The surface this binder covers is made mostly of helices and the loops beside them, with hydrophobic side chains lying among polar and charged ones. It belongs to an anti-sigma factor antagonist from Desulfovibrio. All structures and binding effects described here are computed, not measured.

Target: MMSTRQIWKAEQQGSAIALSGEIDYTVTTQVRSYLLEQAGQGTGAMSLHLGELEYLDSSGLAVLIELRRVLMQAGRSLTVTAVSAQVRKIFNLTQVGQLFGV

Starting binder: GKLRIIVLKDLDIPLGPVDVDIANFSEDELKIVRKGYKKAKKAIEEGKYKQVLLVAIDDDGNAAIFVLRKKQ

In silico complex, binder last:
Amino acid sequence: MMSTRQIWKAEQQGSAIALSGEIDYTVTTQVRSYLLEQAGQGTGAMSLHLGELEYLDSSGLAVLIELRRVLMQAGRSLTVTAVSAQVRKIFNLTQVGQLFGV
Amino acid sequence: GKLRIIVLKDLDIPLGPVDVDIANFSEDELKIVRKGYKKAKKAIEEGKYKQVLLVAIDDDGNAAIFVLRKKQ
Repeated sequence: MMSTRQIWKAEQQGSAIALSGEIDYTVTTQVRSYLLEQAGQGTGAMSLHLGELEYLDSSGLAVLIELRRVLMQAGRSLTVTAVSAQVRKIFNLTQVGQLFGV
Repeated sequence: GKLRIIVLKDLDIPLGPVDVDIANFSEDELKIVRKGYKKAKKAIEEGKYKQVLLVAIDDDGNAAIFVLRKKQ
């Protein structure tokens, strides 16, 4: 039975949003909704800090790609300012780091 | 722009299900993406790979990601 804590967290760090914990397909709907809402509340470039994000699967990667596309359609950019070792491995293997300035 | 297709087979990375969004690719780009998708799907059906991650990226900033795996 569920004895779980929330496995991911987001917090504002100045003008950036820090994501931490674990993002997988079980929470990607929540993560997507949160990030799109934050994008809608802001203007200009959006920055994500992923240095404490210890787990990201392909569904979470797809959320980041969708967020970037939505921002670009509005003339804005998405930058990732830090990545954990696991996220860097995914970015390197998929060669998508250039999309995020990493 | 220039379209890149990156195909990663039996990756040592976590692959969860994803929603596919190809709405912003041109028709010419979509032809290339569909060809890559069909090739990856055939390889999985023939048992060459258990799963494939396909990433499509063009110079205009459009990108899509596909996770293909054998049906149950």

The starting design, a 72-residue minibinder, meets this surface with its strands and a long loop. It serves as the current lead until a variant is predicted to bind better.

Is predicted binding better or worse with R4→M, at a first-strand position where the binder's arginine hydrogen-bonds to the target's Q98? Worse. The variant's placement on the target is uncertain. Methionine is long and flexible like arginine but has no donor group, so the loss of a polar contact is a plausible cause.

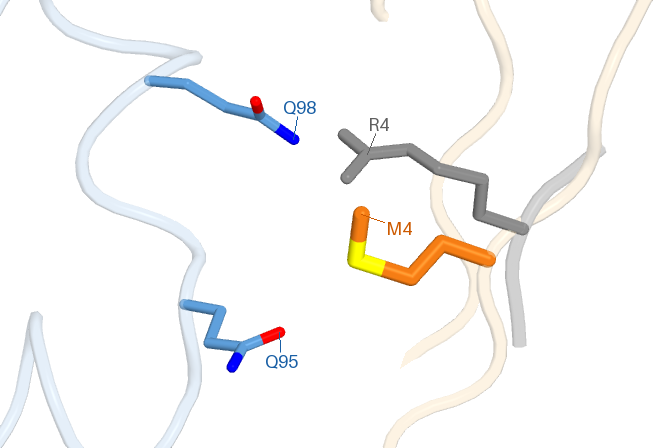
R4→M near the target's Q95 and Q98, with the old side chain gray, the new one orange and target residues blue. Dashes in these pictures mark polar contacts in a single prediction; the text follows the consensus of the predictions, so the two can differ.

Following R4→W/L15→Q, which replaces that same arginine and a loop leucine grazing the target's S58, how does the binder compare with the current lead? It is predicted to bind worse, with no reliable arrangement of the complex. A rigid indole may be a poor substitute for a flexible, charged donor, though L15→Q could also contribute.

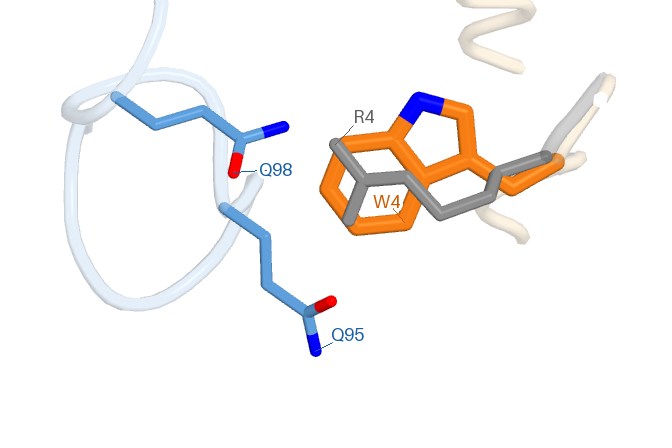
R4→W, laid onto the earlier design's pose, near the target's Q95 and Q98.

What is the likely effect of D21→E/A63→Q, given that the binder's D21 forms a salt bridge with the target's R69 and its A63 lightly touches the target's I65 and L99? Likely a loss in binding. The new contacts cannot be assigned with confidence. Glutamate keeps the charge but may misplace it, while glutamine adds polar bulk beside hydrophobic residues.

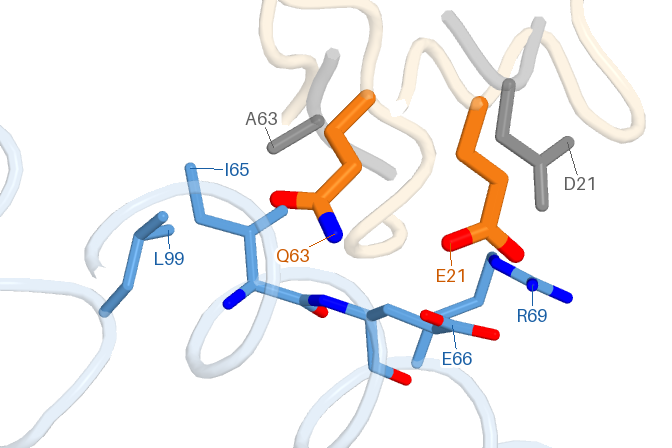
A63→Q/D21→E, laid onto the earlier design's pose, with the target's I65, E66, R69 and L99.

How does D60→E/L68→F alter recognition, when the binder's D60 only brushes the target's M72 and its L68 makes no lasting target contact? Predicted recognition improves, and both replacements enter the current lead. E60 still just brushes M72 and F68 has no steady partner on the target, so the contacts do not explain the gain.

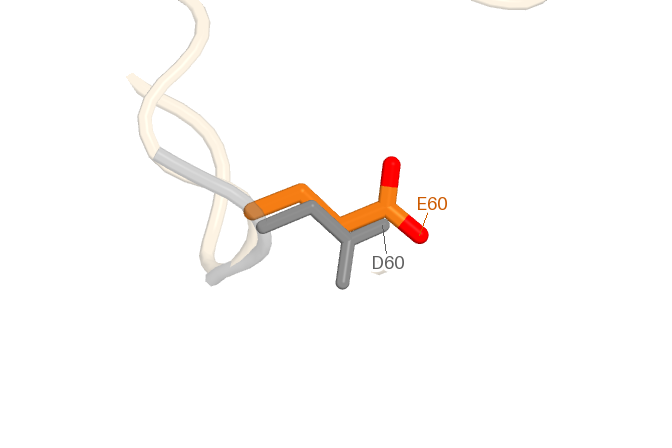
D60→E, with no target residue close enough to be drawn.

Is G61→Q likely to strengthen binding, where the binder's glycine uses its backbone to hydrogen-bond to the target's R68? No, it is probably neutral, and the lead keeps glycine. Q61 retains the backbone bond, adds a further hydrogen bond to R68 and lies against it. The cost of ordering a flexible side chain may cancel the benefit.

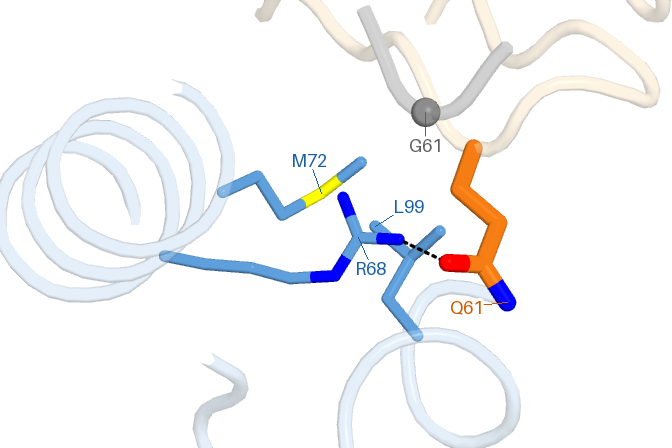
G61→Q near the target's R68, M72 and L99.

Does I6→Y, replacing a first-strand isoleucine that rests against the target's Q95, leave binding intact? No, it is predicted to impair binding, and the docking becomes uncertain. Isoleucine is compact and favors strands, and an aromatic ring may fit this spot less well.

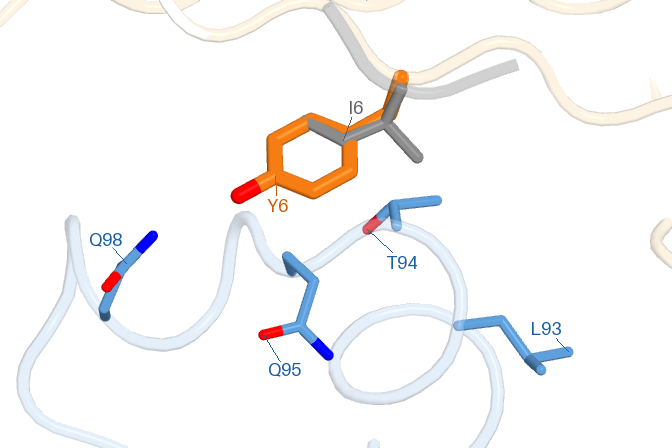
I6→Y beside the target's L93, T94, Q95 and Q98.

Is modelled binding better or worse with I6→H/D21→E, which changes the binder residues touching the target's Q95 and pairing with its R69? Worse. H6 packs against Q95 and hydrogen-bonds to it, but E21 loses the salt bridge. The binder gains contacts with the target's K89 and I65, while its R4 releases Q95, L8 leaves L93 and G61 loses its bond to R68. The new hydrogen bond apparently cannot pay for this rearrangement, which either replacement might cause.

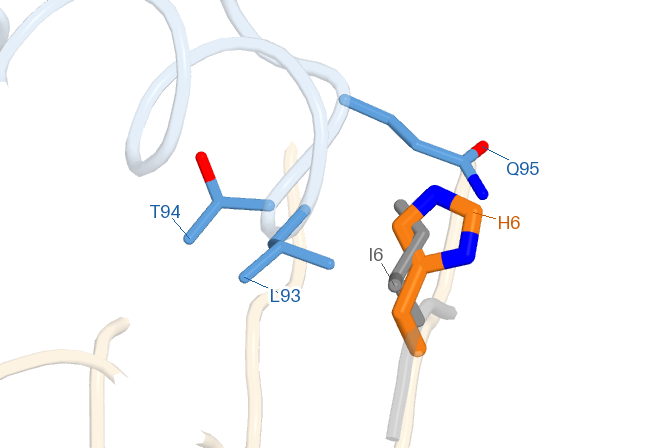
I6→H beside the target's L93, T94 and Q95.

Following R4→K, at an arginine that in the current lead hydrogen-bonds to the target's Q95, how does the binder compare? It is predicted to bind comparably, and arginine stays. K4 makes the same bond. Set beside methionine and tryptophan, this suggests that the position needs a long, positively charged donor, and that either of these two will serve.

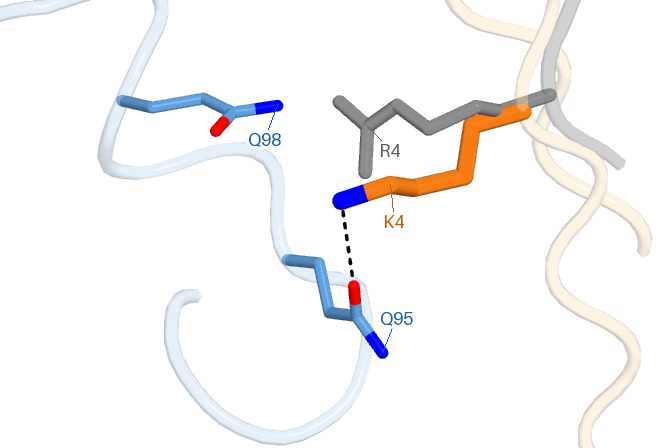
R4→K near the target's Q95 and Q98.

What is the likely effect of L8→E/E60→P, where the binder's L8 lies against the target's L93 and T94 and its E60 grazes M72? Likely a large loss in binding. No dependable binding position emerges. Putting a carboxylate against a leucine is probably costly, and proline may also strain the binder's loop.

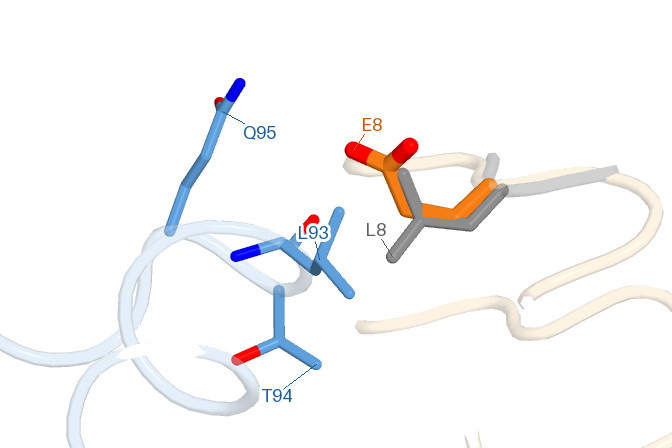
L8→E beside the target's L93, T94 and Q95.

How does V18→A/I65→M alter recognition, given that the binder's V18 contacts the target's S58 and its I65 sits on the target's L61, A62 and I65? Predicted recognition is essentially unchanged, and the lead stands. A18 only skims S58 and S59. M65 keeps L61 and A62 and trades the target's I65 for S58, so a flexible hydrophobic chain may be compensating for the smaller residue at 18.

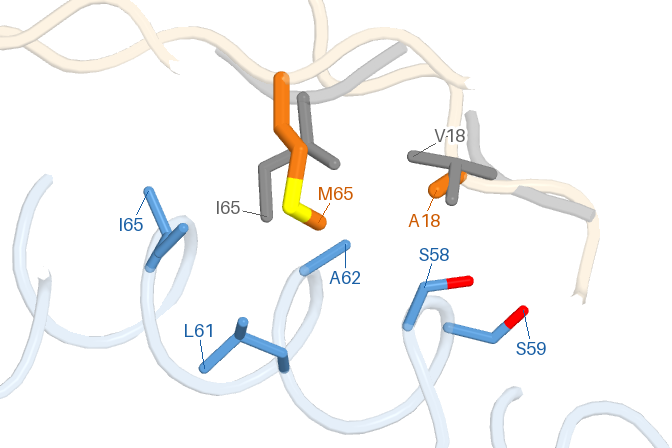
I65→M/V18→A with the target's S58, S59, L61, A62 and I65.

The binder's P14 rests on the target's Y55 and D57 and forms a backbone-to-backbone hydrogen bond with S58, while its P17 rests on Y25. Is P14→Y/P17→M likely to strengthen binding? No, it probably weakens it greatly, and the complex cannot be modelled with confidence. Prolines restrict the backbone and pack well on aromatic rings, so removing both may cost the loop its shape as well as its tyrosine contacts.

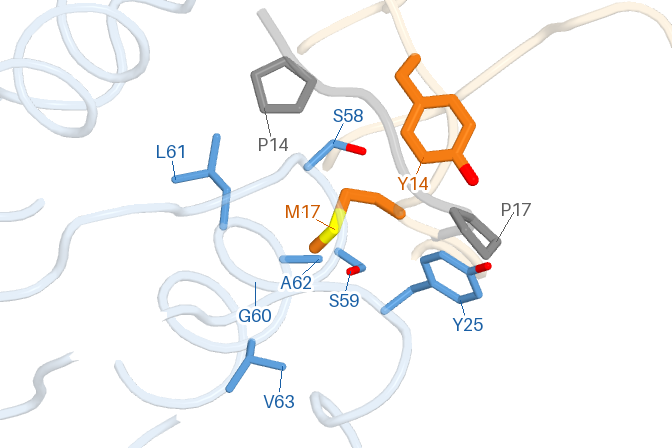
P14→Y/P17→M, laid onto the earlier design's pose, with the target's Y25 and S58 through V63.

Does L11→E/N24→F leave binding intact, when the binder's L11 has no steady target contact and its N24 just reaches the target's R69 and Q73? Yes, and it is predicted to improve it greatly, making this variant the current lead. F24 packs against R69, whereas E11 still has no steady partner. The binder's P17 also gains a backbone hydrogen bond to the target's S59, and its I65 now contacts S58. An aromatic face suits arginine's flat, charged end, which makes F24 a plausible contributor, although the two replacements are not tested apart.

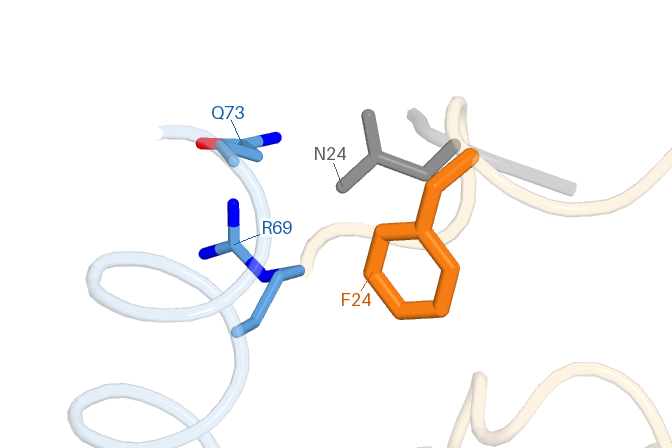
N24→F near the target's R69 and Q73.

Is predicted binding better or worse with V67→A, which trims a third-strand binder residue that makes only slight contact with the target's S58? Better, and the alanine is carried forward. A67 touches S58 just as lightly, but the binder's I65 regains its packing against the target's I65. The smaller side chain may let the strand settle more snugly.

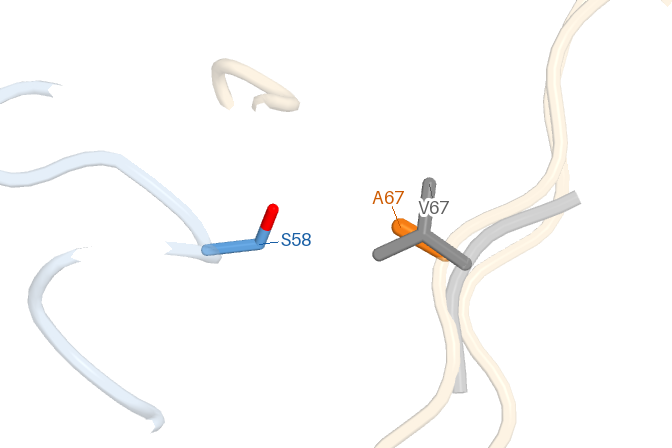
V67→A near the target's S58.

Following Q51→N/E60→N, at a binder glutamine with no lasting target contact and the glutamate that grazes the target's M72, how does the variant compare with the current lead? It is expected to bind worse. N51 has no steady partner and N60 still grazes M72, so the contacts offer no explanation.

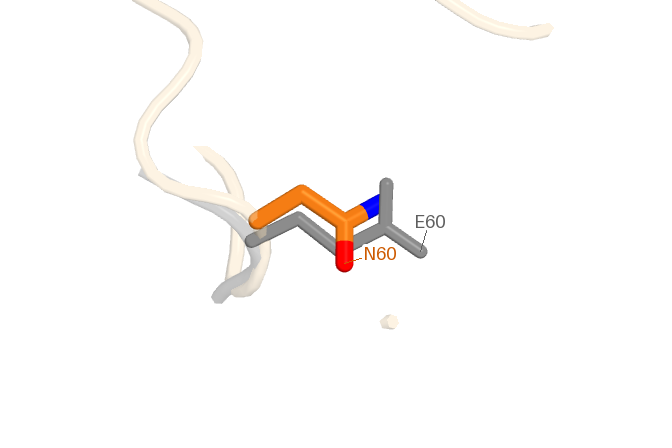
E60→N, with no target residue near enough to be drawn.

What is the likely effect of L8→V/G16→R, where the binder's L8 covers the target's L93 and T94 and its G16 backbone hydrogen-bonds to S58? Likely a large loss in binding. V8 keeps T94, which the binder's I6 now also touches, but no longer reaches L93. R16 retains the backbone bond and lies against the target's Y25, yet the binder's P17 loses its bond to S59 and its I65 leaves S58. Valine may be too short, and replacing glycine may distort the loop.

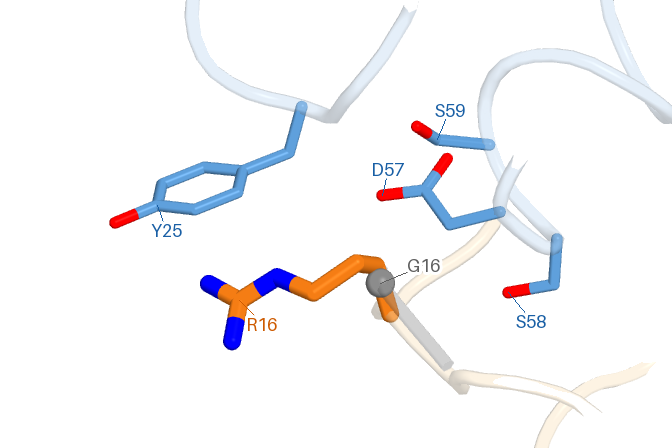
G16→R beside the target's Y25, D57, S58 and S59.

The binder's L53 lightly touches the target's S58 and T94, and its I65 packs against the target's S58, L61, A62 and I65. How does L53→I/I65→L alter recognition? Predicted recognition worsens. I53 grazes only S58, L65 keeps just the target's L61 and I65, and the binder's I57 loses the target's V96. Both swaps preserve size and hydrophobicity, so the shifted branching probably spoils the fit.

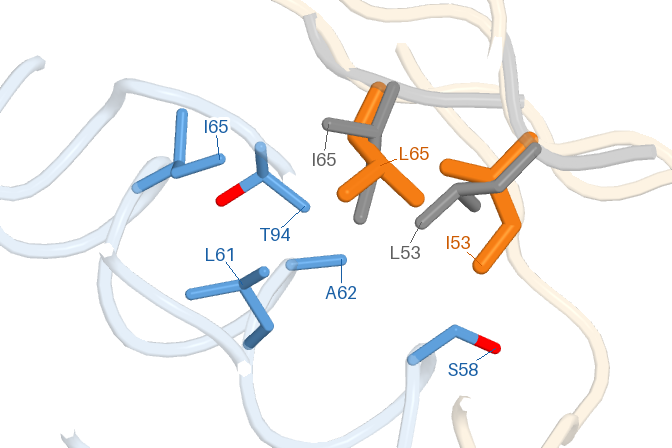
I65→L/L53→I with the target's S58, L61, A62, I65 and T94.

Is E11→D/I65→R likely to strengthen binding, given that the binder's E11 now brushes the target's L93 and its I65 covers that same patch around L61 and A62? No, it probably weakens it severely, leaving the binder's placement in doubt. Burying a charge on a largely hydrophobic patch is the likelier cause, though the shorter acid at 11 cannot be excluded.

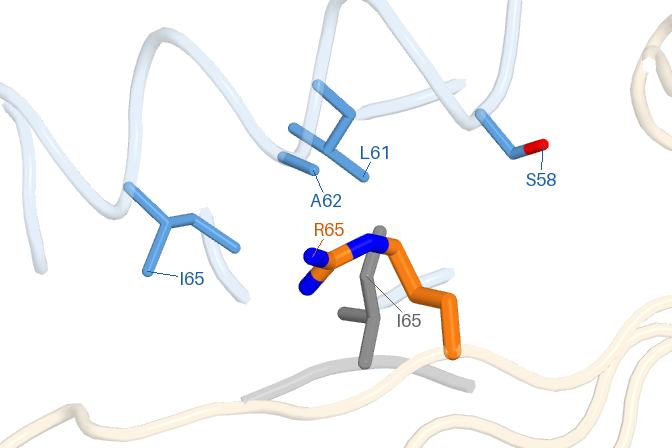
I65→R against the target's S58, L61, A62 and I65.

Does G61→Q leave binding intact in the current lead, where the binder's glycine still makes its backbone hydrogen bond to the target's R68? No, it is predicted to impair binding. Q61 keeps that bond but now lies against the target's L99, without the extra R68 contacts it made earlier. A polar amide beside leucine may have little to gain, and the same replacement can evidently fare differently as the rest of the binder changes.

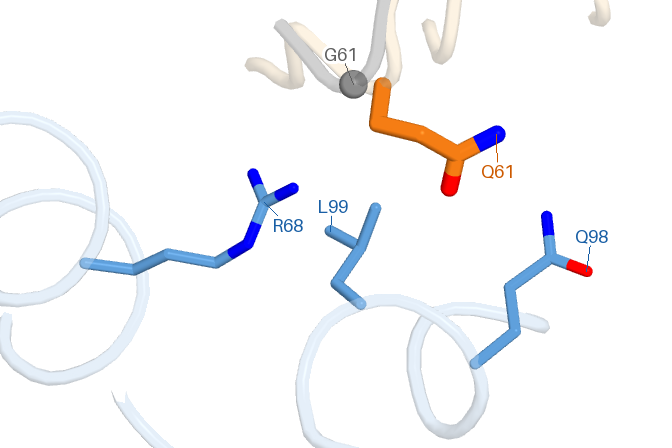
G61→Q near the target's R68, Q98 and L99.

The best design overall carries L11→E/N24→F/D60→E/V67→A/L68→F. It has a confidently modelled interface and is predicted to bind far better than the starting design.

Final binder: GKLRIIVLKDEDIPLGPVDVDIAFFSEDELKIVRKGYKKAKKAIEEGKYKQVLLVAIDDEGNAAIFAFRKKQ

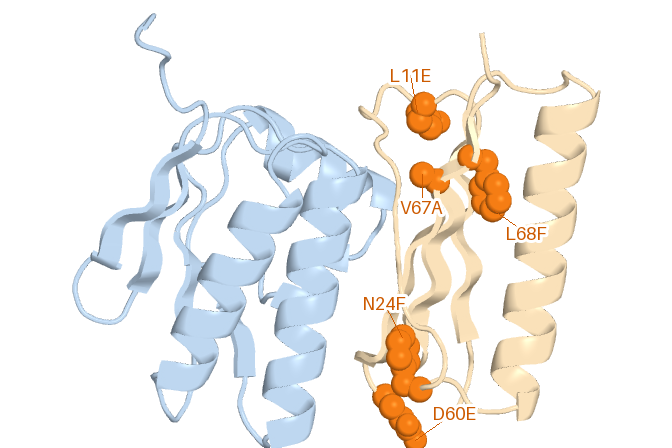
The whole final complex, with the target pale blue, the binder pale orange and side chains that differ from the start as orange spheres.

For this target, the predictions favor well-fitted hydrophobic side chains at the center of the interface. The binder's I65 covers the target's S58, L61, A62 and I65, while its L8, I13, V55 and I57 cover L93, T94 and V96. Leucine is preferred at 8 and isoleucine at 65, where methionine is tolerated alongside V18→A. A small residue is favored at 67.

The predictions also favor keeping the binder's P14, G16 and P17, whose backbones bond to the target's S58 and S59 and whose proline rings meet Y55 and Y25. Around the rim, the best design offers arginine at 4 (lysine also serves) and isoleucine at 6 to the target's Q95, aspartate at 12 to K89, phenylalanine at 24 to R69, and a glycine backbone at 61 to R68.

The modelled outcomes argue against losing the charged donor at binder position 4, placing rings at 6, putting charges at 8 or 65, shortening 8, lengthening the acid at 21 or replacing the loop's prolines and glycine. Many of these lessons come from paired replacements and are therefore tentative, and an added contact does not by itself mean better predicted binding.